# Substitutions in a minibinder against a Staphylococcus kloosii protein

A tryptophan on one strand of the target lay among a tyrosine, a methionine and other greasy residues, offering a binder both a broad ring to rest against and a hydrogen-bond donor. The target was a nuclear transport factor 2 family protein from Staphylococcus kloosii, possibly a single domain of it, and the binder was a 64-residue miniprotein. All structures and binding effects described here, however plausible, were predicted and not measured.

Target sequence: MNQAIKQQSDTETLSQFYAESFIAANLNGVNTGHKNETFQQMMHESYKYYRAIGTQEMKFLDVSVAKIDELHVIAHTTWQATYLKDDQEITIPFNAHYLLQIRQNKPVIFGWITGDEQQLLQEYGII

Starting binder: MIKSASYEDDDGRIPRLLFTSNGQVSLVTYDPDDEDAERRAVEALEDDAPPLTPLGLSRALAAR

Co-folded model of the target and the binder:
């Protein structure tokens, strides 16, 4: 994993692609957030956690799009993460679905739907 | 990494959604008078940052 994280600069770059309010849903429920202070902390905590559990690589494999209406689409993404555990690399596939609103040709993310990351990591023995 | 996919909008155009591994998104519609539009859109996206997946974001949000 790239350890030269520029959290401040990356946060400003990424925040333009997110709505002011967003939802995250998975098998354990729904959480909400706001972009300002929460997004910067979310980025920092995400990178810190994945480093701590041995993440070596996250590959973005593919995207497909489903149109809902004139303003809304879903981006279905597929991923592959590689972790180092006991000197062995373990590769885990997963999906994530982004909810996008497009206004004036500008897409923004207003939510995402994922599976149960904790269960997946436990089943593979990462945590 | 940048991936893309197309869909048909309500105006009959075929826009292409560009999506990076850290959540940058852009929409490009084919223009026969500007066949390099997608390449320029790809080059404008910052692709050297570490990936940021929705799973990590969801965990961070739930911890709040």
């Amino acid at each position: 994993m790239n350890q030269a994280i520029k959290q401040q600069s990356d946060t400003e770059t990424l925040s333009q692609f997110y709505a002011e309010s967003f939802i995250a849903a998975n098998l354990n429920g729904v959480n909400t957030g706001h972009k300002n202070e929460t997004f910067q902390q979310m980025m920092h905590e995400s990178y810190k956690y994945y480093r701590a559990i041995g993440t070596q690589e996250m590959k973005f494999l593919d995207v497909s799009v489903a149109k809902i209406d004139e303003l809304h689409v879903i981006a279905h993404t597929t991923w592959q993460a590689t972790y180092l555990k006991d000197d062995q690399e373990i590769t885990i596939p997963f999906n994530a679905h982004y909810l996008l609103q497009i206004r004036q040709n500008k897409p923004v993310i207003f939510g995402w739907i994922t599976g149960d990351e904790q269960q997946l990591l436990q089943e593979y023995g990462i945590i | 990494m940048i991936k893309s996919a197309s869909y048909e909008d309500d105006d009959g155009r075929i826009p292409r959604l560009l999506f990076t591994s850290n959540g940058q998104v852009s929409l490009v519609t084919y223009d026969p008078d500007d066949e390099d539009a997608e390449r320029r859109a790809v080059e404008a996206l910052e692709d050297d940052a570490p990936p940021l997946t929705p799973l990590g974001l969801s965990r961070a949000l739930a911890a709040r």

The binder met that tryptophan, target W112, with its second helix, while its three strands covered a stretch that included target F60, V65 and P107. Each candidate was made from the template, meaning the best design so far, and compared with it. Substitutions always refer to the binder.

## Candidate 1: Q24W/P54L/L61S

Binder Q24, on the third strand, lay against target L14 and F17. In the second helix, P54 touched target A96, Y98, W112 and T114, and L61 touched target F22, N31, T32 and M42. The candidate was far inferior by the score and had no reliable pose. Crowding at positions 24 and 54 or lost nonpolar surface at 61 could each have been responsible.

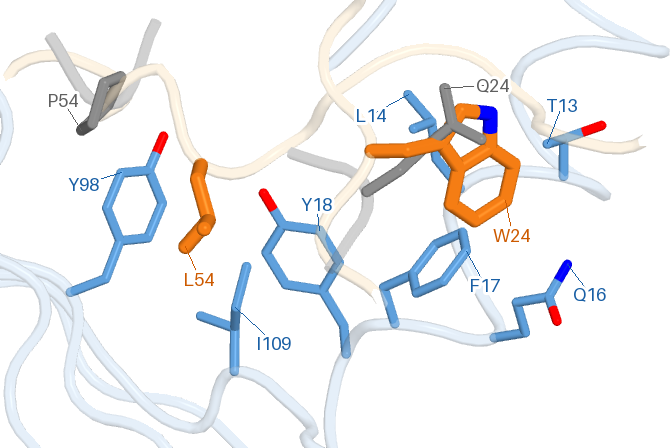
P54L and Q24W laid onto the earlier pose, with old side chains gray, new ones orange and target residues, including L14, F17 and Y98, blue. Each close-up shows one of several predicted models, with close polar atoms joined by dashes; the discussion ignores those that don't recur across predictions.

## Candidate 2: K3E/Y7F/Q24E

Binder K3, on the first strand, ran along target F60 through V63 and hydrogen-bonded to the L61 backbone. Loop residue Y7 touched target V65, K67 and V73, and Q24 touched target L14 and F17. By the score this combination was far inferior. No dependable complex emerged. A glutamate beside target D62 may have been repelled, although the three effects could not be separated.

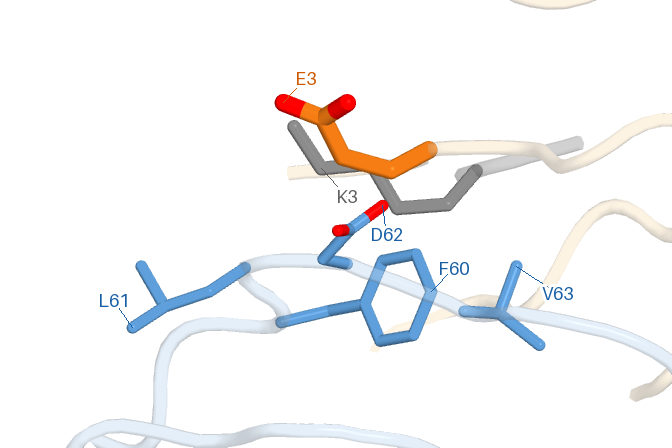
K3E beside target F60, L61, D62 and V63.

## Candidate 3: R64K

The binder's terminal R64 leaned on target Q41 and hydrogen-bonded to it. The lysine version proved inferior by the score. K64 only grazed target T38, and several distant contacts rearranged. The lost bond was an obvious suspect, but these contacts did not establish a cause.

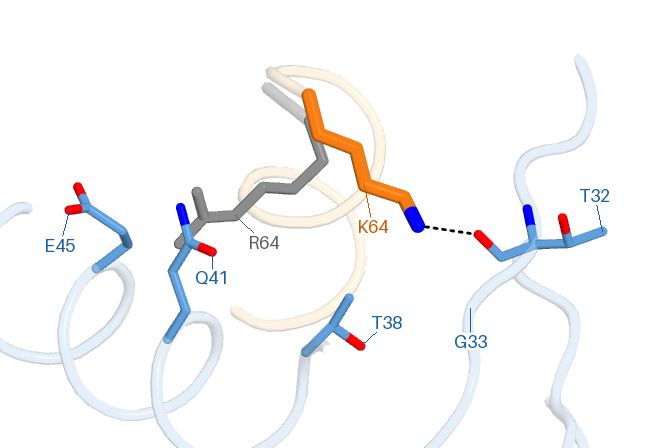
R64K near target T38, Q41 and E45.

## Candidate 4: R64H

The same arginine, with its bond to target Q41, was replaced by histidine. Candidate and template were about equal by the score, and the template was retained. H64 made no lasting contact with the target. The Q41 bond thus seemed dispensable, leaving the lysine result unexplained.

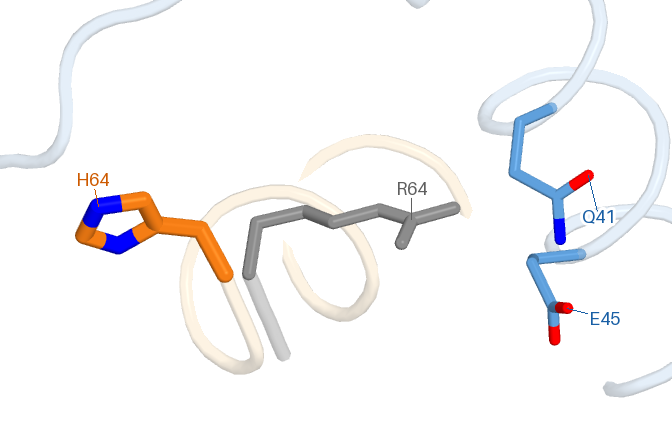
R64H near target Q41 and E45.

## Candidate 5: F19M

Binder F19, on the second strand, rested on target F60, A75 and Y98. Methionine was superior by the score, and this candidate became the template. M19 kept the contacts with F60 and Y98 but not A75. Since it added no partner, the gain may have come from a flexible nonpolar chain fitting the aromatic pair more easily than a rigid ring.

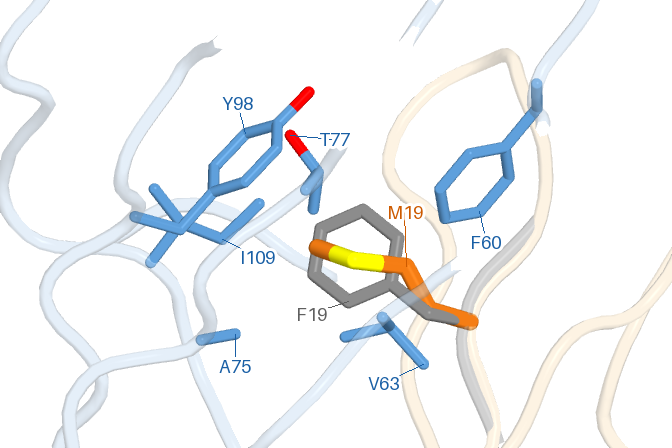
F19M among target F60, V63, A75, T77, Y98 and I109.

## Candidate 6: M1L/K3Y/L57A

Binder M1 scarcely reached target F60, while K3 lay along target F60 through V63. Helical L57 nestled among target Y18, M42 and W112, and its backbone bonded to target S46. The result was far inferior by the score, with no trustworthy pose. Alanine probably left a gap among the three large nonpolar residues, but K3Y, which removed a charge near target D62, was also suspect.

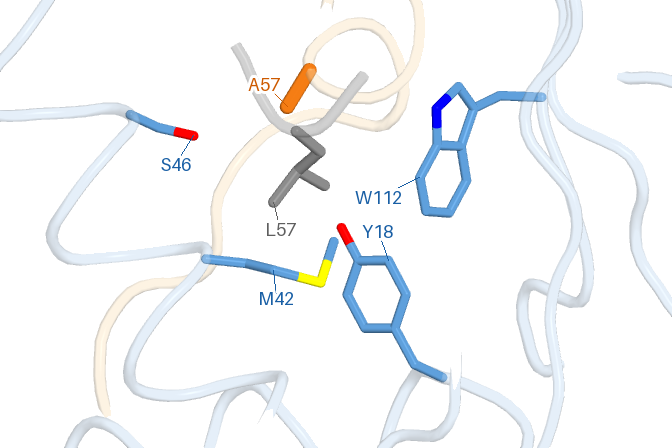
L57A laid onto the earlier pose, with target Y18, M42, S46 and W112.

## Candidate 7: A5P

Binder A5, in the first strand, sat against target V63, S64 and V65. Proline made the design far inferior by the score, and the binder could not be placed with confidence. Proline lacks a backbone amide hydrogen and restricts the chain's angles, so it probably distorted the strand where it met the target.

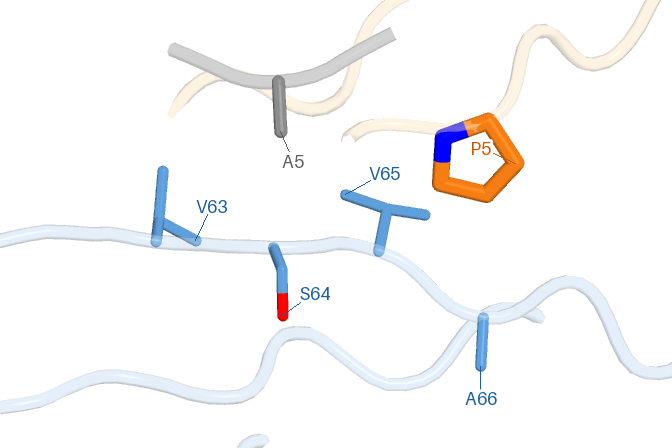
A5P laid onto the earlier pose, beside target V63 through A66.

## Candidate 8: S4D

The neighboring binder residue, S4, only brushed target V63. The aspartate candidate was far inferior by the score and yielded no convincing pose. So light a contact did not explain the loss. Aspartate is a poor strand former and would have added charge near target D62, either of which might have mattered.

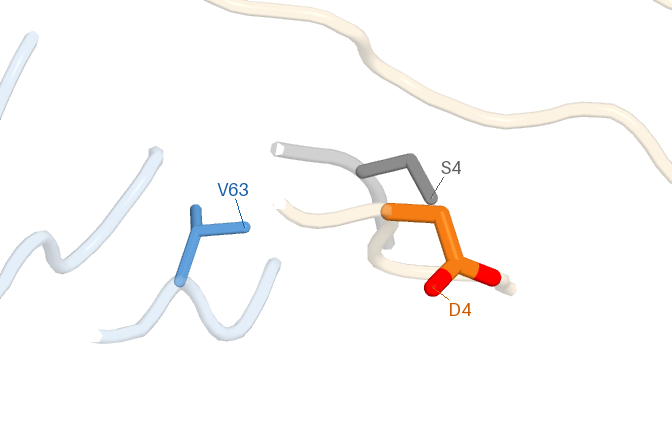
S4D beside target V63.

## Candidate 9: A5L

Leucine was placed at binder position 5, where alanine's methyl group met target V63, S64 and V65. The score marked it as far inferior, and the pose was uncertain. Together with the proline result, this suggested a closely fitted position that needed both a regular strand backbone and a small side chain.

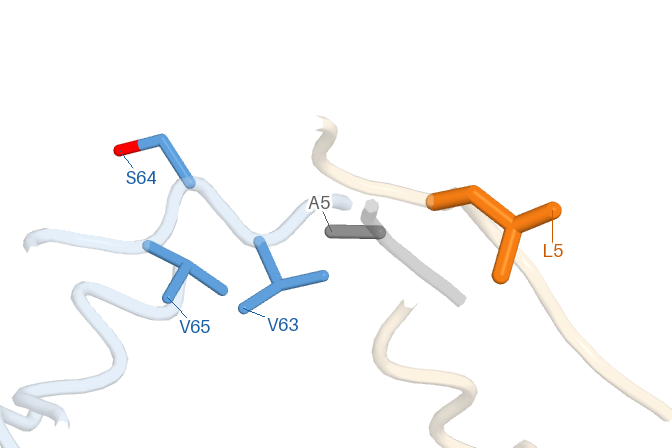
A5L against target V63, S64 and V65.

## Candidate 10: L27M/L57K/R59Q

Binder L27, on the third strand, touched target I102, N105 and P107. In the helix, L57 sat among target Y18, M42 and W112, and R59 lay on target Y49. This candidate was far inferior by the score.

The pose shifted. M27 kept leucine's partners, but K57 now lay by target Y50 and M58 and formed a salt bridge with target E117, while Q59 barely reached target A24 and N31. The charged lysine plausibly could not occupy leucine's nonpolar site, though it was not tested alone. The new salt bridge evidently did not make up for the losses.

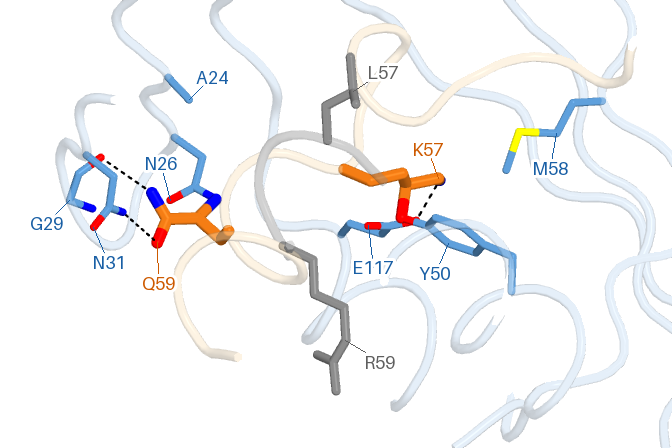
L57K and R59Q, with the old binder laid onto the new pose, near target A24, N31, Y50, M58 and E117.

## Candidate 11: L55Q

Helical binder residue L55 contacted target F94, T114 and E117. Glutamine was superior by the score and joined M19 in the template. Q55 kept all three partners, and its amide probably suited the threonine and glutamate better than leucine had. Elsewhere, backbone hydrogen bonds appeared from binder N22 to target Y18 and from binder P54 to target W112, while two to target S46 disappeared. A small resettling of the helix may therefore have contributed.

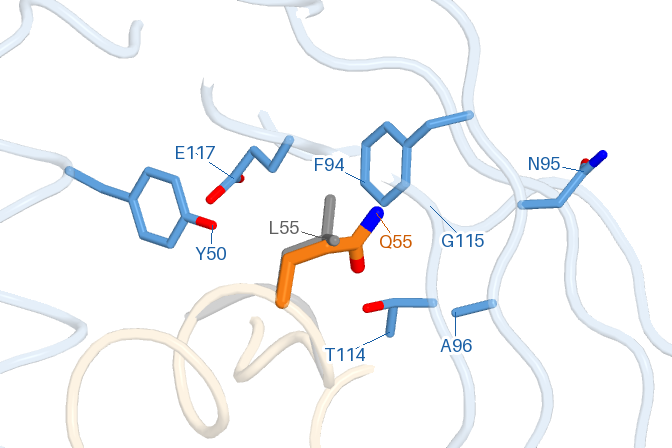
L55Q with target F94, N95, T114 and E117.

## Candidate 12: A49L

Binder A49, in the loop before the second helix, had no persistent target contact. Leucine left the design essentially unchanged by the score and was not adopted. L49 did reach target D10, T13 and L14, but this additional, partly polar surface apparently offered little by itself.

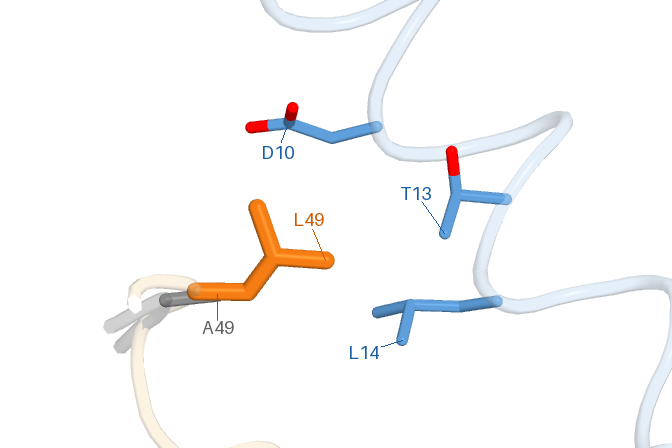
A49L beside target D10, T13 and L14.

## Candidate 13: Y7Q

The ring of binder Y7 lay across target V65, K67 and V73. With glutamine there, the design was far inferior by the score and had no well-defined pose. A narrow polar side chain probably could not cover the two valines and the lysine's hydrocarbon stem. Phenylalanine had appeared only in the far inferior candidate 2, so whether the hydroxyl also mattered remained open.

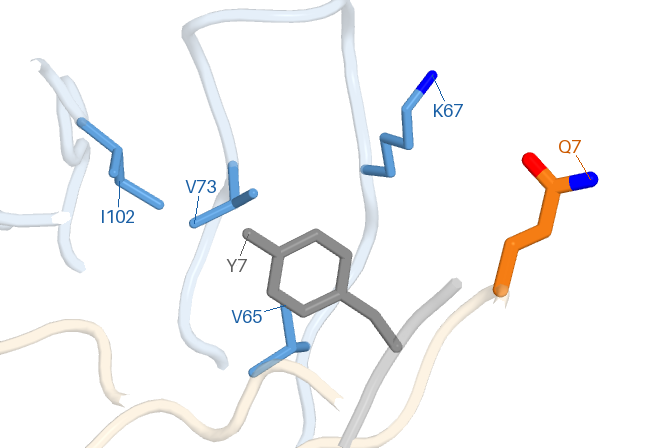
Y7Q laid onto the earlier pose, with target V65, K67, V73 and I102.

## Candidate 14: L17Q

Binder L17, on the second strand, fitted against target V65, L100 and P107. Judged by the score, glutamine was far inferior, and no credible complex was predicted. All three partners were nonpolar, so the amide would probably have been buried without hydrogen bonds. The same exchange had helped at position 55, where the surroundings were partly polar.

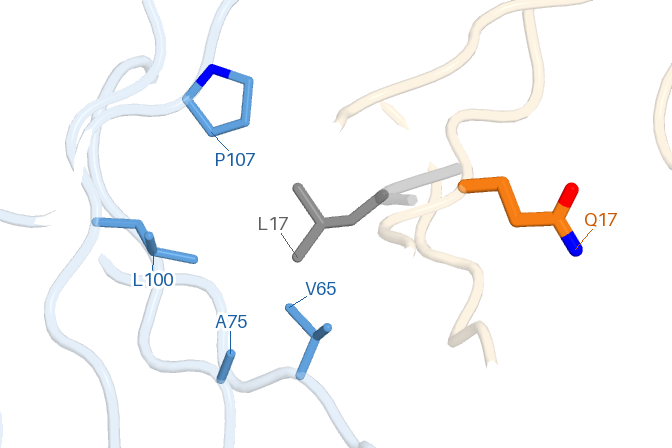
L17Q among target V65, A75, L100 and P107.

## Candidate 15: S21A/T29P/R64Q

Binder S21 touched target F60 and W79, T29 had no stable partner, and R64 rested on target T38 in the current template. The three loop changes together were roughly equivalent to the template by the score and were not kept. A21 retained both aromatic neighbors, P29 reached target N105, and Q64 grazed target Q41. The serine hydroxyl seemed unnecessary, although opposing effects could have canceled.

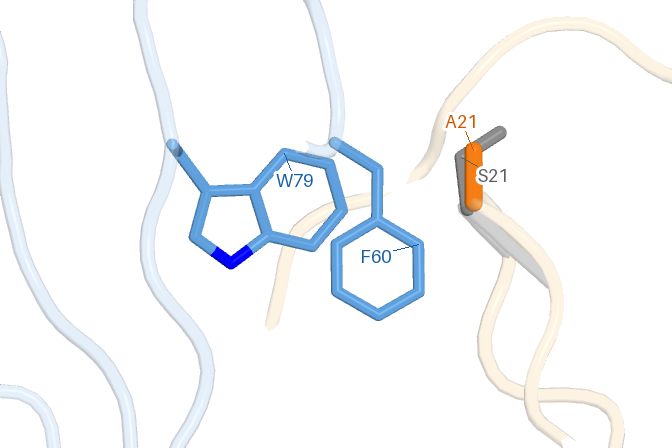
S21A beside target F60 and W79.

## Candidate 16: M19V/E46L/P50M

Binder M19 rested on target F60 and Y98, and E46 lay near the like charge of target D10. Loop residue P50 touched target Y47 and made a backbone hydrogen bond to it. The candidate came out far inferior by the score, without a reliable pose. Valine may have been too short, or removing proline may have loosened the loop. Any benefit from relieving the charge repulsion was hidden.

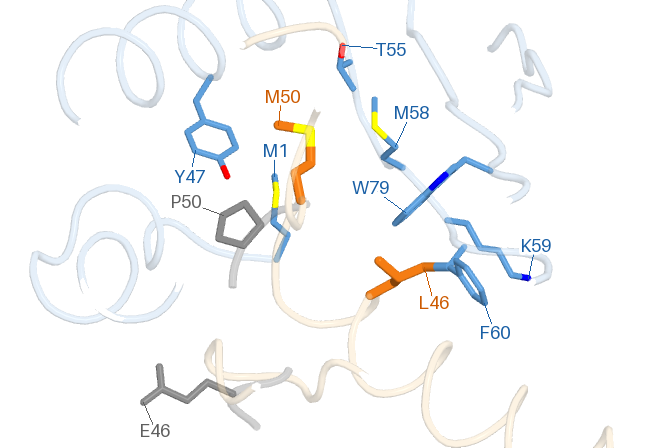
P50M and E46L, with target Y47, M58, F60 and W79.

## Candidate 17: P54T

At the start of the second helix, binder P54 touched target A96, Y98 and W112, and its backbone bonded to W112. Threonine was inferior by the score. T54 preserved that bond and both aromatic contacts but lost A96. Proline's compact nonpolar ring, which also suits a helix's first turn, probably fitted better.

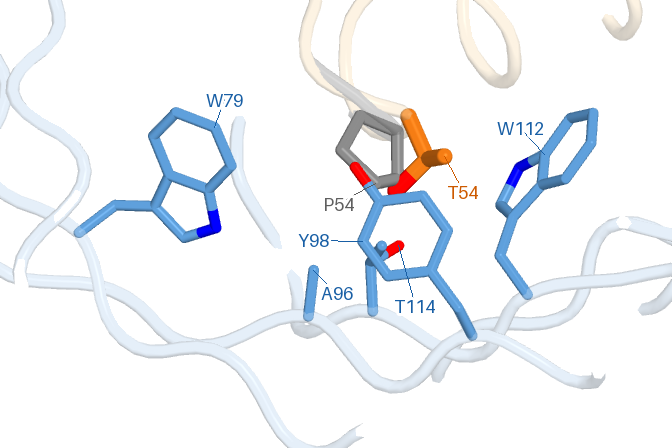
P54T among target W79, A96, Y98, W112 and T114.

## Candidate 18: P54F

Phenylalanine replaced the same proline against target A96, Y98 and W112. It was far inferior by the score. F54 touched target W79, A96, Y98 and T114 but lost W112 and its hydrogen bond, and binder Q55 parted from target F94 and T114. The large ring probably pushed the helix out of place, a reading consistent with P54L in candidate 1.

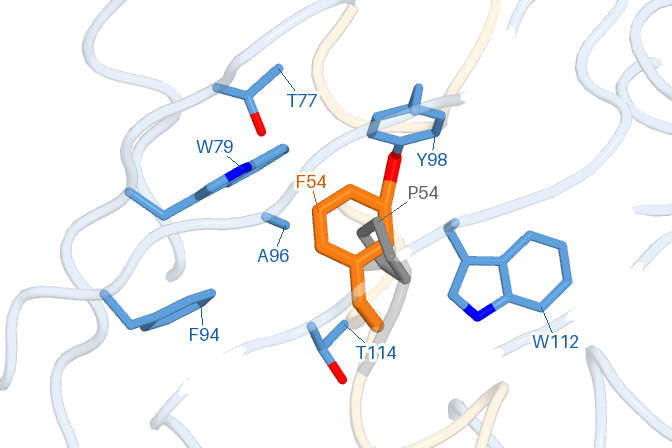
P54F among target W79, F94, A96, Y98, W112 and T114.

## Candidate 19: L27Y/T29P/A49L

Binder L27 touched target I102, N105 and P107, with a backbone bond to N105, while T29 and A49 had no lasting partners. The combination was superior by the score and became the template.

Y27 kept the three neighbors without the backbone bond, P29 touched target N105, and L49 reached target D10, T13 and L14. A49L had been neutral alone and T29P had belonged to a neutral group, so tyrosine's broader surface was a plausible contributor. It was never isolated, however, and the substitutions may have acted together.

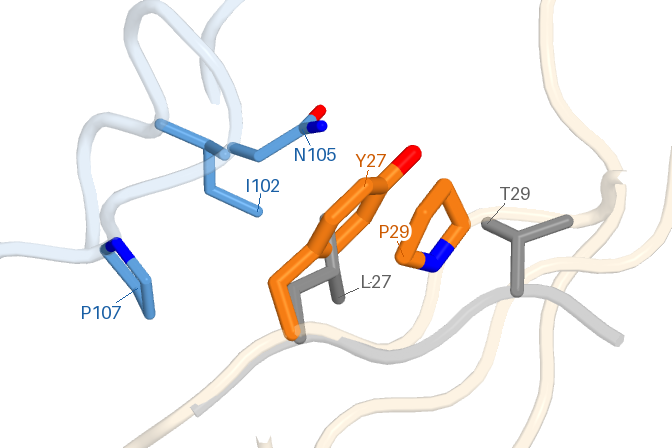
L27Y and T29P against target I102, N105 and P107.

## The resulting design

Candidate 19 was the best overall, carrying F19M/L27Y/T29P/A49L/L55Q. It was far superior to the starting binder by the score, and its interface was predicted with confidence.

Final binder: MIKSASYEDDDGRIPRLLMTSNGQVSYVPYDPDDEDAERRAVEALEDDLPPLTPQGLSRALAAR

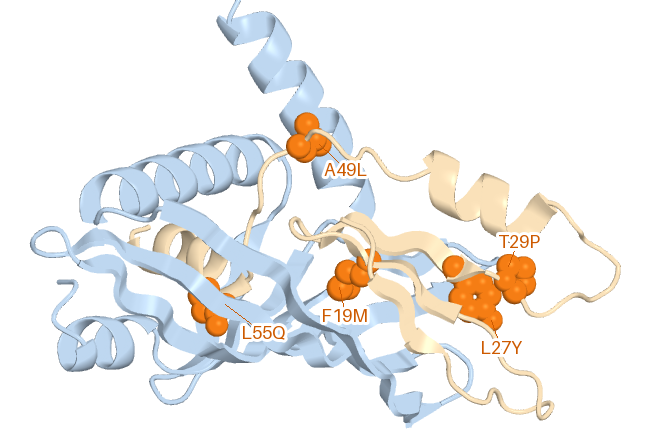
The final complex, with the target pale blue, the binder pale orange and side chains that differ from the start shown as orange spheres.

## What the predictions favored

Along the binder's strands, the predictions favored a small alanine at position 5 against target V63 through V65, the adjoining loop's tyrosine at 7 over target V65, K67 and V73, and leucine at 17 against target V65, L100 and P107. Flexible methionine at 19 suited target F60 and Y98. Tyrosine at 27, proline at 29 and leucine at 49 were favored as a set.

In the helix, they favored compact proline at 54 beside target W112 and glutamine at 55 near target T114 and E117. Leucines at 57 and 61 covered the nonpolar surface around target M42, though evidence for their importance came only from combined substitutions. Position 64 seemed to need no target contact.

The changes to avoid, by these predictions, were aspartate at 4, proline or added bulk at 5, a polar amide at 7 or 17, threonine or especially a large ring at 54, lysine at 64, and probably a small or charged residue at 57. Matching each side chain to the size and polarity of its site appeared to count for more than adding contacts.